Refining a nanobody against a NIPSNAP domain-containing protein

A helical glutamate, with other acidic residues nearby, marks the site where this nanobody's CDR2 loop meets its target, a NIPSNAP domain-containing protein from Erythrobacteraceae. All structures and binding effects here are computed and would need confirming by experiment.

Target: MFKFTKLLAASATLALLATPAQAQEAEEARTSYRITMIDLADGADNRWAELQETMFAPARAAAGLAPVTVHWVMMNPDYDLMLVMELPRGMSTFDTHANAERESFFAELARMAGSDEAMEALGAEYDELIEDELVLFTHTHP

Starting nanobody: QVQLVESGGGLVQAEGSLRLSCLVSGDTFGRFALGWYRQAPGKQREFVARIFGSGRTKYADSVRGRFTISKDNSKKTLYLQMGSLQPEDTAVYYCRLFGFLSYWGQGTQVTVSS

The predicted pose of the binder on its target:
């Protein structure tokens, strides 16, 4: 992992210097996604759906972000939900702790919650709804 | 501002035991879930154990039955009791405070010799 990551970074740097137009076009042709698989706690379905509808989706819309596509998973013993979120800046958003899109979303969510205390309570409640979570980063090939 | 400080790591023989501690500063202890993760050299960070605000617990399959997560609200301290340690458990162990703005400790090294 560590050696592979360093090699990729070096290769990407040289590719960008040698063929910037080709690197830019290839990046624009791909769509990257953050996929979150969720195993909900027992009895959490209705409350999870309510929070998504009344808080999270409106906060994303207010932040100017594309909606998260929600799939209720069928015939799988491990997960109840698959959330598909398009990454507007591709994989670069994956590598940052202070992502501008994430900051805009949480600012809108905090405004809707109305106080730091309400925001903390919302976060604590959401923690209890999630039994397990698996995050995958994917992209499509044109 | 929240800070997490791990301690209790060290060198131990296979089949031995260690207890890790994570001191959590701030008033959020007990409200959010807390957890332990680990990262071995050349591997990605992986989940070990989680204790929810409600007190319920969850473990990775690789440590179930050998590790026990717990907390002491009065000491604002998260614990990981690790038993039956194997060389494959060698890693830097990190504590995490969950919530929307996750916080991580700086890690403590655990080394299990054969």
């Amino acid at each position: 992992m560590f050696k592979f990551t360093k090699l990729l970074a070096a290769s990407a740097t040289l590719a960008l210097l040698a063929t910037p137009a080709q690197a830019q076009e290839a990046e624009e042709a791909r769509t990257s996604y953050r996929i979150t698989m969720i195993d909900l706690a027992d009895g959490a379905d209705n409350r999870w759906a309510e929070l998504q509808e009344t808080m999270f989706a409106p906060a994303r819309a207010a932040a100017g972000l594309a909606p998260v596509t929600v799939h209720w998973v069928m015939m799988n013993p491990d997960y109840d939900l698959m959330l598909v979120m398009e990454l507007p800046r591709g994989m670069s958003t994956f590598d940052t702790h202070a992502n501008a899109e994430r900051e805009s979303f949480f600012a809108e969510l905090a405004r809707m919650a109305g106080s730091d205390e309400a925001m903390e309570a919302l976060g604590a409640e959401y923690d209890e709804l999630i039994e397990d979570e698996l995050v995958l980063f994917t992209h499509t090939h044109p | 501002q929240v800070q997490l400080v791990e301690s209790g790591g060290g060198l131990v023989q296979a089949e031995g035991s260690l207890r890790l501690s994570c001191l959590v500063s701030g008033d959020t202890f007990g409200r959010f879930a807390l957890g332990w993760y680990r990262q071995a050299p050349g591997k990605q960070r992986e989940f070990v154990a989680r204790i929810f605000g409600s007190g319920r617990t969850k473990y990775a399959d690789s440590v179930r039955g050998r590790f026990t997560i717990s907390k002491d609200n009065s000491k604002k301290t998260l614990y990981l009791q690790m038993g039956s340690l194997q060389p494959e458990d060698t890693a830097v162990y990190y504590c995490r405070l969950f919530g929307f703005l996750s916080y991580w400790g700086q890690g403590t090294q655990v080394t299990v010799s054969s």

Numbering is sequential along each chain, with no antibody scheme. That glutamate is the target's Glu128. Its acidic neighbors include helical Glu120 and Asp127, and Glu131, Asp132 and Glu133 on a strand. The binder's CDR1 lies against Glu120 and Asp127, while Phe100 of CDR3 rests on a hydrophobic patch. Every replacement is made in the binder, on the best design so far.

The first design, R56I, is a predicted regression from the start. In CDR2, Arg56 forms salt bridges with the target's Glu128 and Glu131 and hydrogen bonds to the Glu128 backbone. Isoleucine can do neither with its side chain, and no reliable pose emerges.

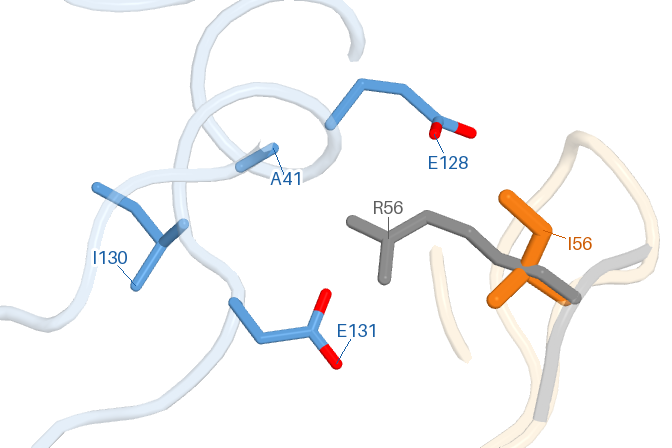
R56I laid onto the earlier pose near target Glu128 and Glu131, with the old side chain gray, the new one orange and target residues blue. In every panel, a dashed line is a polar contact in that particular model; the text follows the consensus of the predictions, so the two can differ.

With F52W, the binder is expected to bind much more tightly. Phe52 in CDR2 lies against the target's Asp127 and Glu128. Tryptophan lies against Glu128 and Glu131 and adds hydrogen bonds to the backbone of Asp127 and Ile130. Its ring NH, a donor that phenylalanine lacks, probably contributes to the gain. F52W is carried forward.

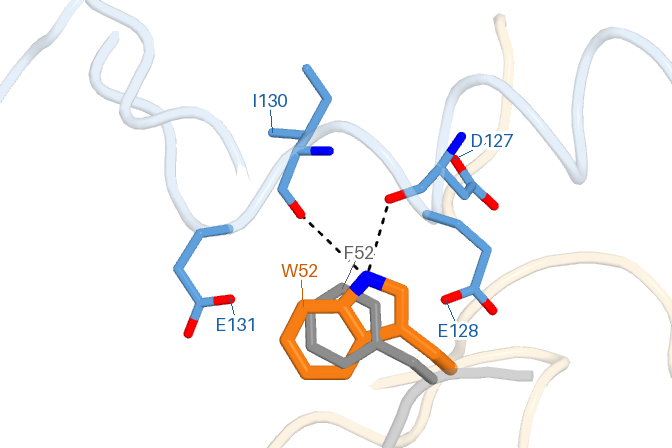
F52W beside target Asp127, Glu128, Ile130 and Glu131.

The R56F variant is predicted to perform far worse than the best design so far. Phenylalanine, like isoleucine, cannot pair with the target's Glu128 and Glu131, and the pose is again uncertain. Together these results suggest that hydrophobic bulk is no substitute for charge here.

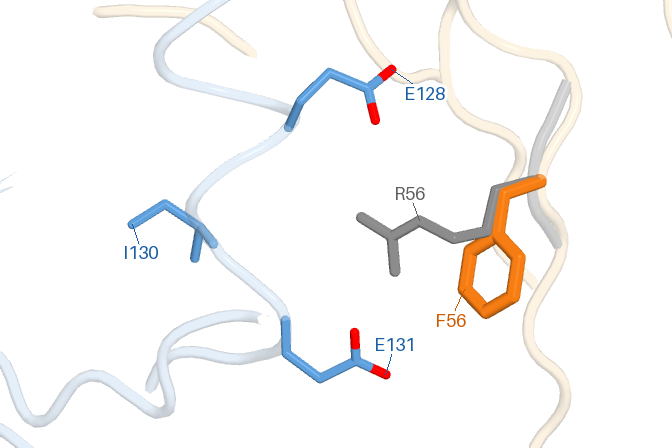
R56F laid onto the earlier pose near target Glu128 and Glu131.

R31K brings essentially no predicted change. Arg31 in CDR1 rests on the target's Glu120 and forms salt bridges with it and Glu117. Lysine retains only the bridge to Glu120, so the other contacts appear dispensable. Arginine stays.

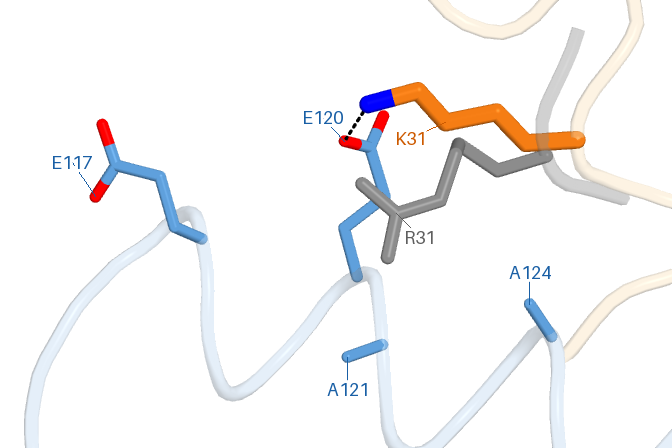
R31K near target Glu117 and Glu120.

With G53S, binding is expected to be much weaker. Gly53 in CDR2 only grazes the target's Glu128, yet the serine variant has no dependable pose. The loop may need glycine's small size or its backbone freedom.

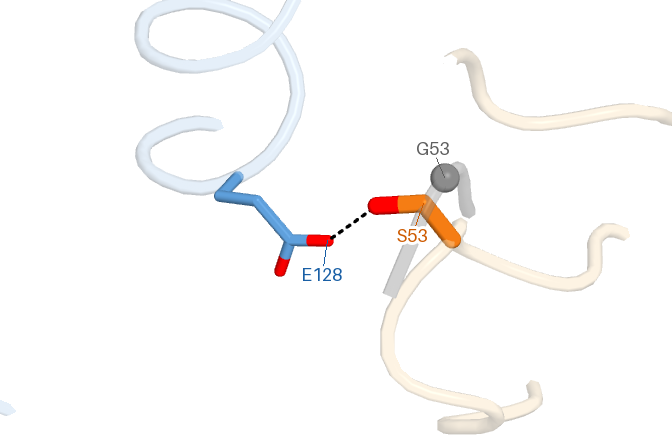
G53S beside target Glu128.

The R31Y variant is predicted to fall far below the best design so far. Tyrosine still lies against the target's Glu120 but gives up arginine's salt bridges. Its large ring may fit poorly, although the contacts alone do not establish the cause.

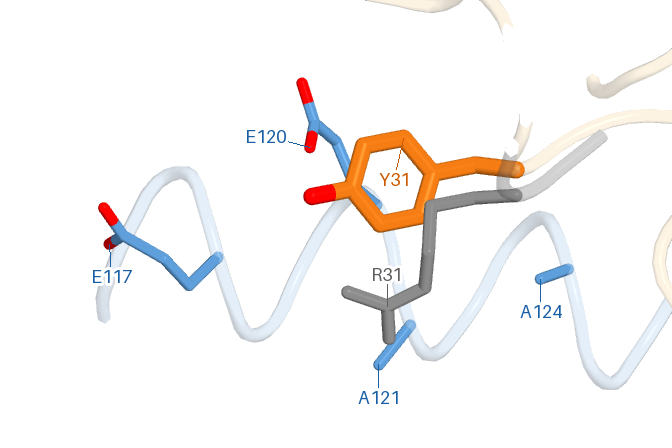
R31Y near target Glu117, Glu120 and Ala124.

K58H is a large predicted step backward. Lys58 in CDR2 forms salt bridges with the target's Glu131 and Asp132. Histidine, shorter and mostly neutral, probably cannot maintain them, and the binder is no longer placed with confidence.

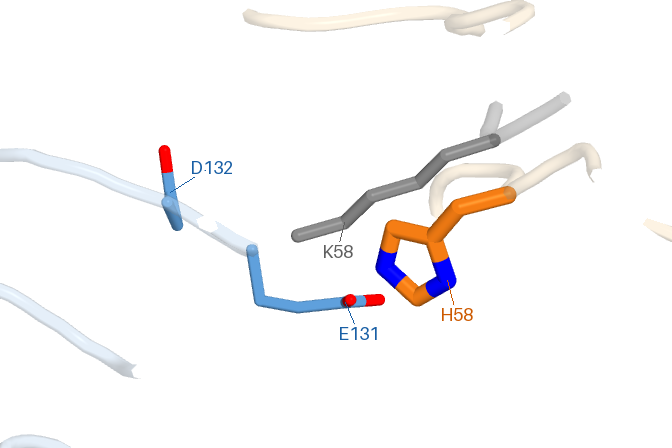
K58H near target Glu131 and Asp132.

With G99P, tighter binding is expected. Gly99 in CDR3 makes a backbone hydrogen bond to the target's Asp127; proline instead nestles against Tyr126, Asp127 and Ile130. The pose shifts. Binder Arg50 and Gly53 gain hydrogen bonds to target Glu131 and Glu128, respectively, and binder Phe98 meets Glu133. Meanwhile Lys58 loses its bridge to Asp132, and Phe100 leaves the target's Phe56 and Leu122. Proline may help by stiffening the loop as well as by packing, and it is kept.

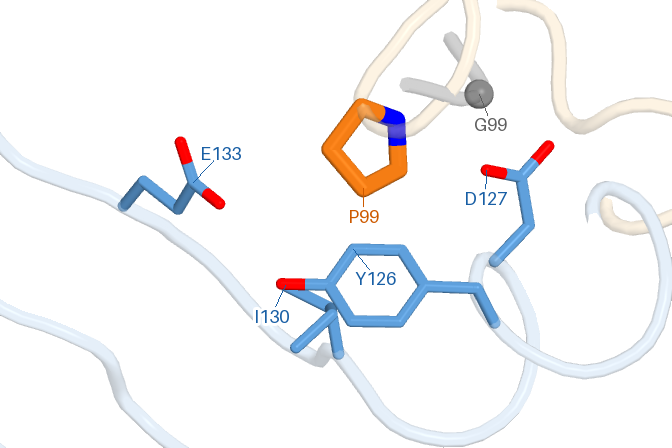
G99P near target Tyr126, Asp127 and Ile130, with the old binder laid onto the new pose.

The G53E variant is predicted to do far worse than the best design so far. Gly53 now hydrogen bonds through its backbone to the target's Glu128, and glutamate leaves no reliable pose. Charge repulsion is possible, but neutral serine also fares badly, pointing to limited room or a need for glycine's flexibility.

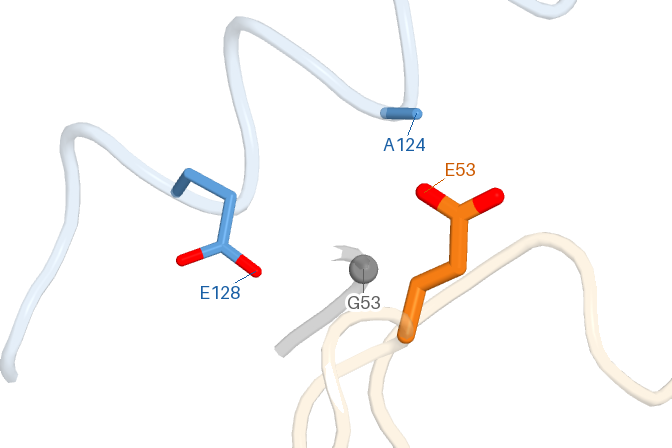
G53E near target Ala124 and Glu128.

Y103W leaves predicted binding about level. Tyr103 in CDR3 merely brushes the target's Arg102, and tryptophan finds no lasting contact. Little seems to be at stake in this exchange, and tyrosine stays.

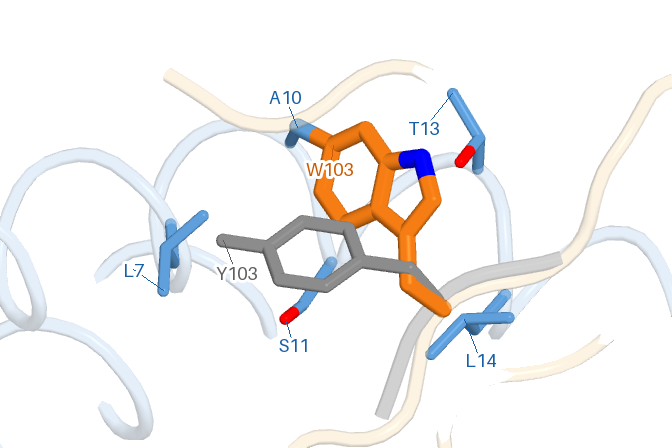
Y103W with target Leu7, Ala10, Ser11, Thr13 and Leu14, the old binder laid onto the new pose.

With L101T, the binder is expected to bind much less tightly. Leu101 in CDR3 has no persistent target contact at this stage, yet threonine leaves the pose unresolved. The contacts do not explain this; a smaller, polar, beta-branched residue might alter the loop's shape.

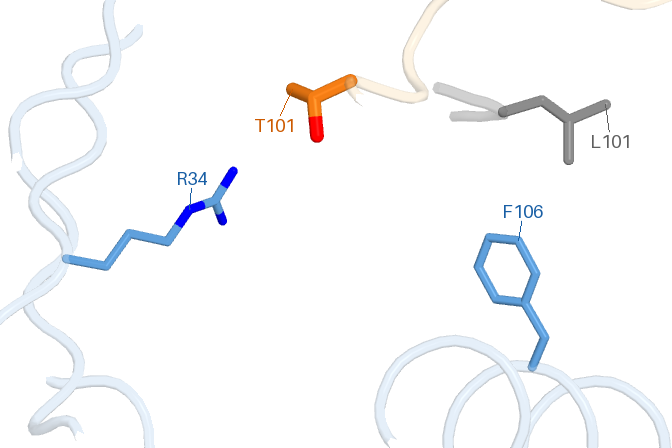
L101T laid onto the earlier pose near target Arg34 and Phe106.

The R31H variant is predicted to perform on par with the best design so far. Arginine's salt bridges to the target's Glu117 and Glu120 and its packing against Glu120 and Ala121 give way to light touches on Glu120 and Ala124. Elsewhere, binder Trp52 gains packing against Asp127. Lost charge alone is therefore unlikely to explain the tyrosine result, and size may matter more. Arginine is retained.

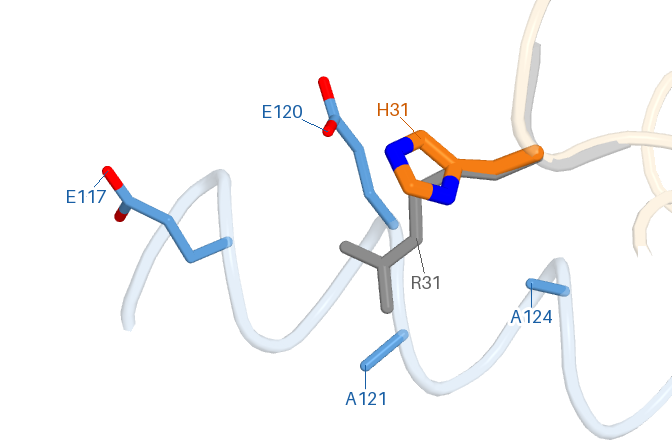
R31H near target Glu117, Glu120, Ala121 and Ala124.

S54K is a steep predicted regression. Ser54 in CDR2 hydrogen bonds to the target's Glu128 through both backbone and side chain, whereas the lysine variant has no trustworthy pose. Although its charge is complementary, lysine is probably too long to reproduce this close geometry.

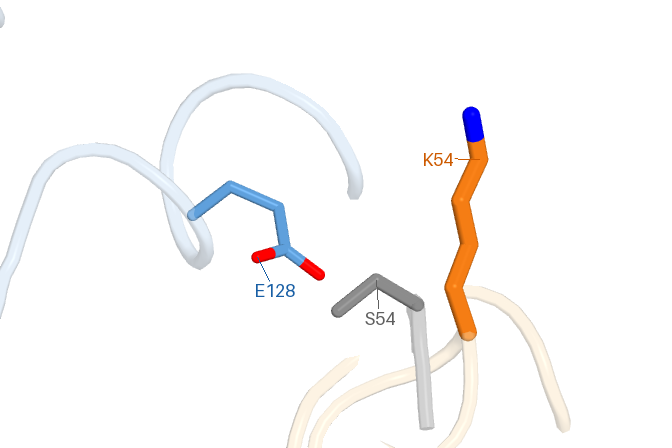
S54K laid onto the earlier pose beside target Glu128.

With F100Y, far weaker binding is expected. Phe100 sits among the target's Phe106, Leu109, Met119, Gly123 and Tyr126, its backbone hydrogen bonded to Asp127. Tyrosine yields no settled pose, plausibly because its hydroxyl is crowded or lacks a partner in this largely nonpolar pocket.

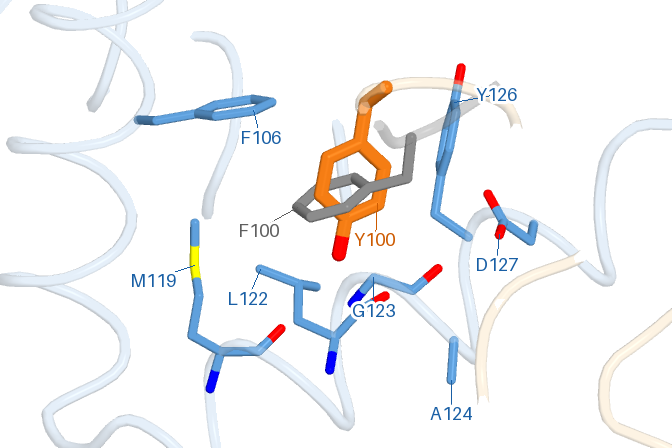
F100Y laid onto the earlier pose among target Phe106, Met119, Gly123 and Tyr126.

The F98G variant is predicted to outperform the best design so far. Phe98 in CDR3 lies against the target's Glu133, while glycine only skims Asp127. Binder Arg96 now forms a salt bridge with Glu133, Lys58 packs against Glu131, and Phe100 regains the target's Phe56. In exchange, Arg31 loses its bridge to Glu117 and Pro99 leaves Tyr126. Removing the ring may open the way for a better-matched, charged partner for Glu133. F98G is adopted.

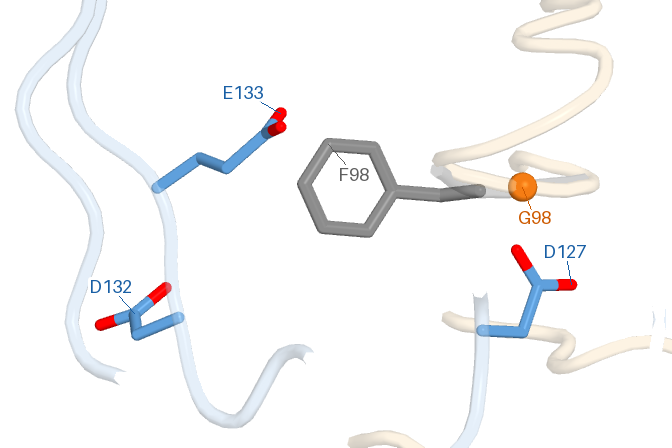
F98G near target Asp127, Asp132 and Glu133.

P99T is a large predicted setback. Proline's packing against the target's Asp127 and Ile130 is traded for backbone and side-chain hydrogen bonds to Asp127. CDR3 finds new contacts with the target's Phe105, Met119 and Arg102, but Phe100 leaves Met119, and Arg31 and Lys58 lose their packing on Glu120 and Glu131. Since proline beats both glycine and threonine, its shape and rigidity seem worth more than hydrogen bonding here.

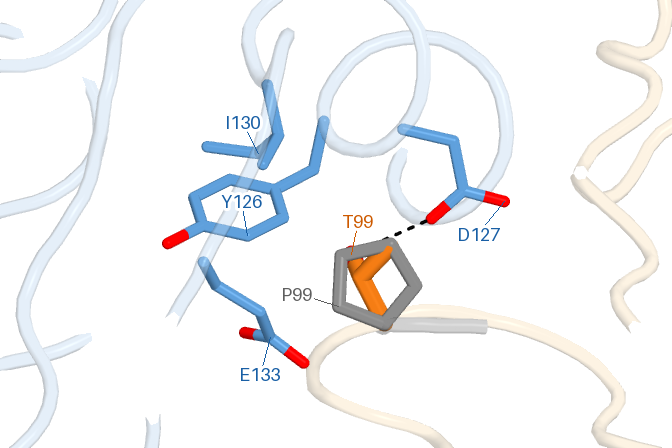
P99T near target Tyr126, Asp127, Ile130 and Glu133.

The best design overall is F52W/F98G/G99P, with a confidently modelled interface and far stronger predicted binding than the start.

Final nanobody: QVQLVESGGGLVQAEGSLRLSCLVSGDTFGRFALGWYRQAPGKQREFVARIWGSGRTKYADSVRGRFTISKDNSKKTLYLQMGSLQPEDTAVYYCRLGPFLSYWGQGTQVTVSS

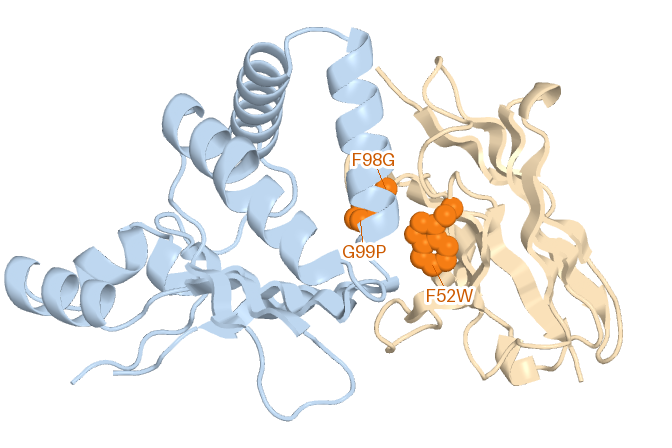
The final complex, with the target pale blue, the binder pale orange and side chains that differ from the start as orange spheres.

For this target, the predictions favor a binder that fills the hydrophobic pocket and complements the acidic surface beside it. Binder position 100 wants phenylalanine, reaching the target's Phe56, Phe106, Leu109 and Met119, with glycine at 98, proline at 99 and leucine at 101 around it. In CDR2, they favor tryptophan at 52 for backbone hydrogen bonds to target Asp127 and Ile130, and Gly53 and Ser54 for a close approach to Glu128. Long, positive side chains at 56 and 58 meet Glu128 and Glu131, while binder Arg50 and Arg96 pair with Asp132 and Glu133 in the final model. Position 31 accepts arginine, lysine or histidine, and 103 either tyrosine or tryptophan.

The predictions disfavor hydrophobic residues at binder position 56, histidine at 58, larger side chains at 53, lysine at 54, tyrosine at 31 or 100, and threonine at 99 or 101. Even on this acidic surface, a positive charge appears useful only where its side chain fits.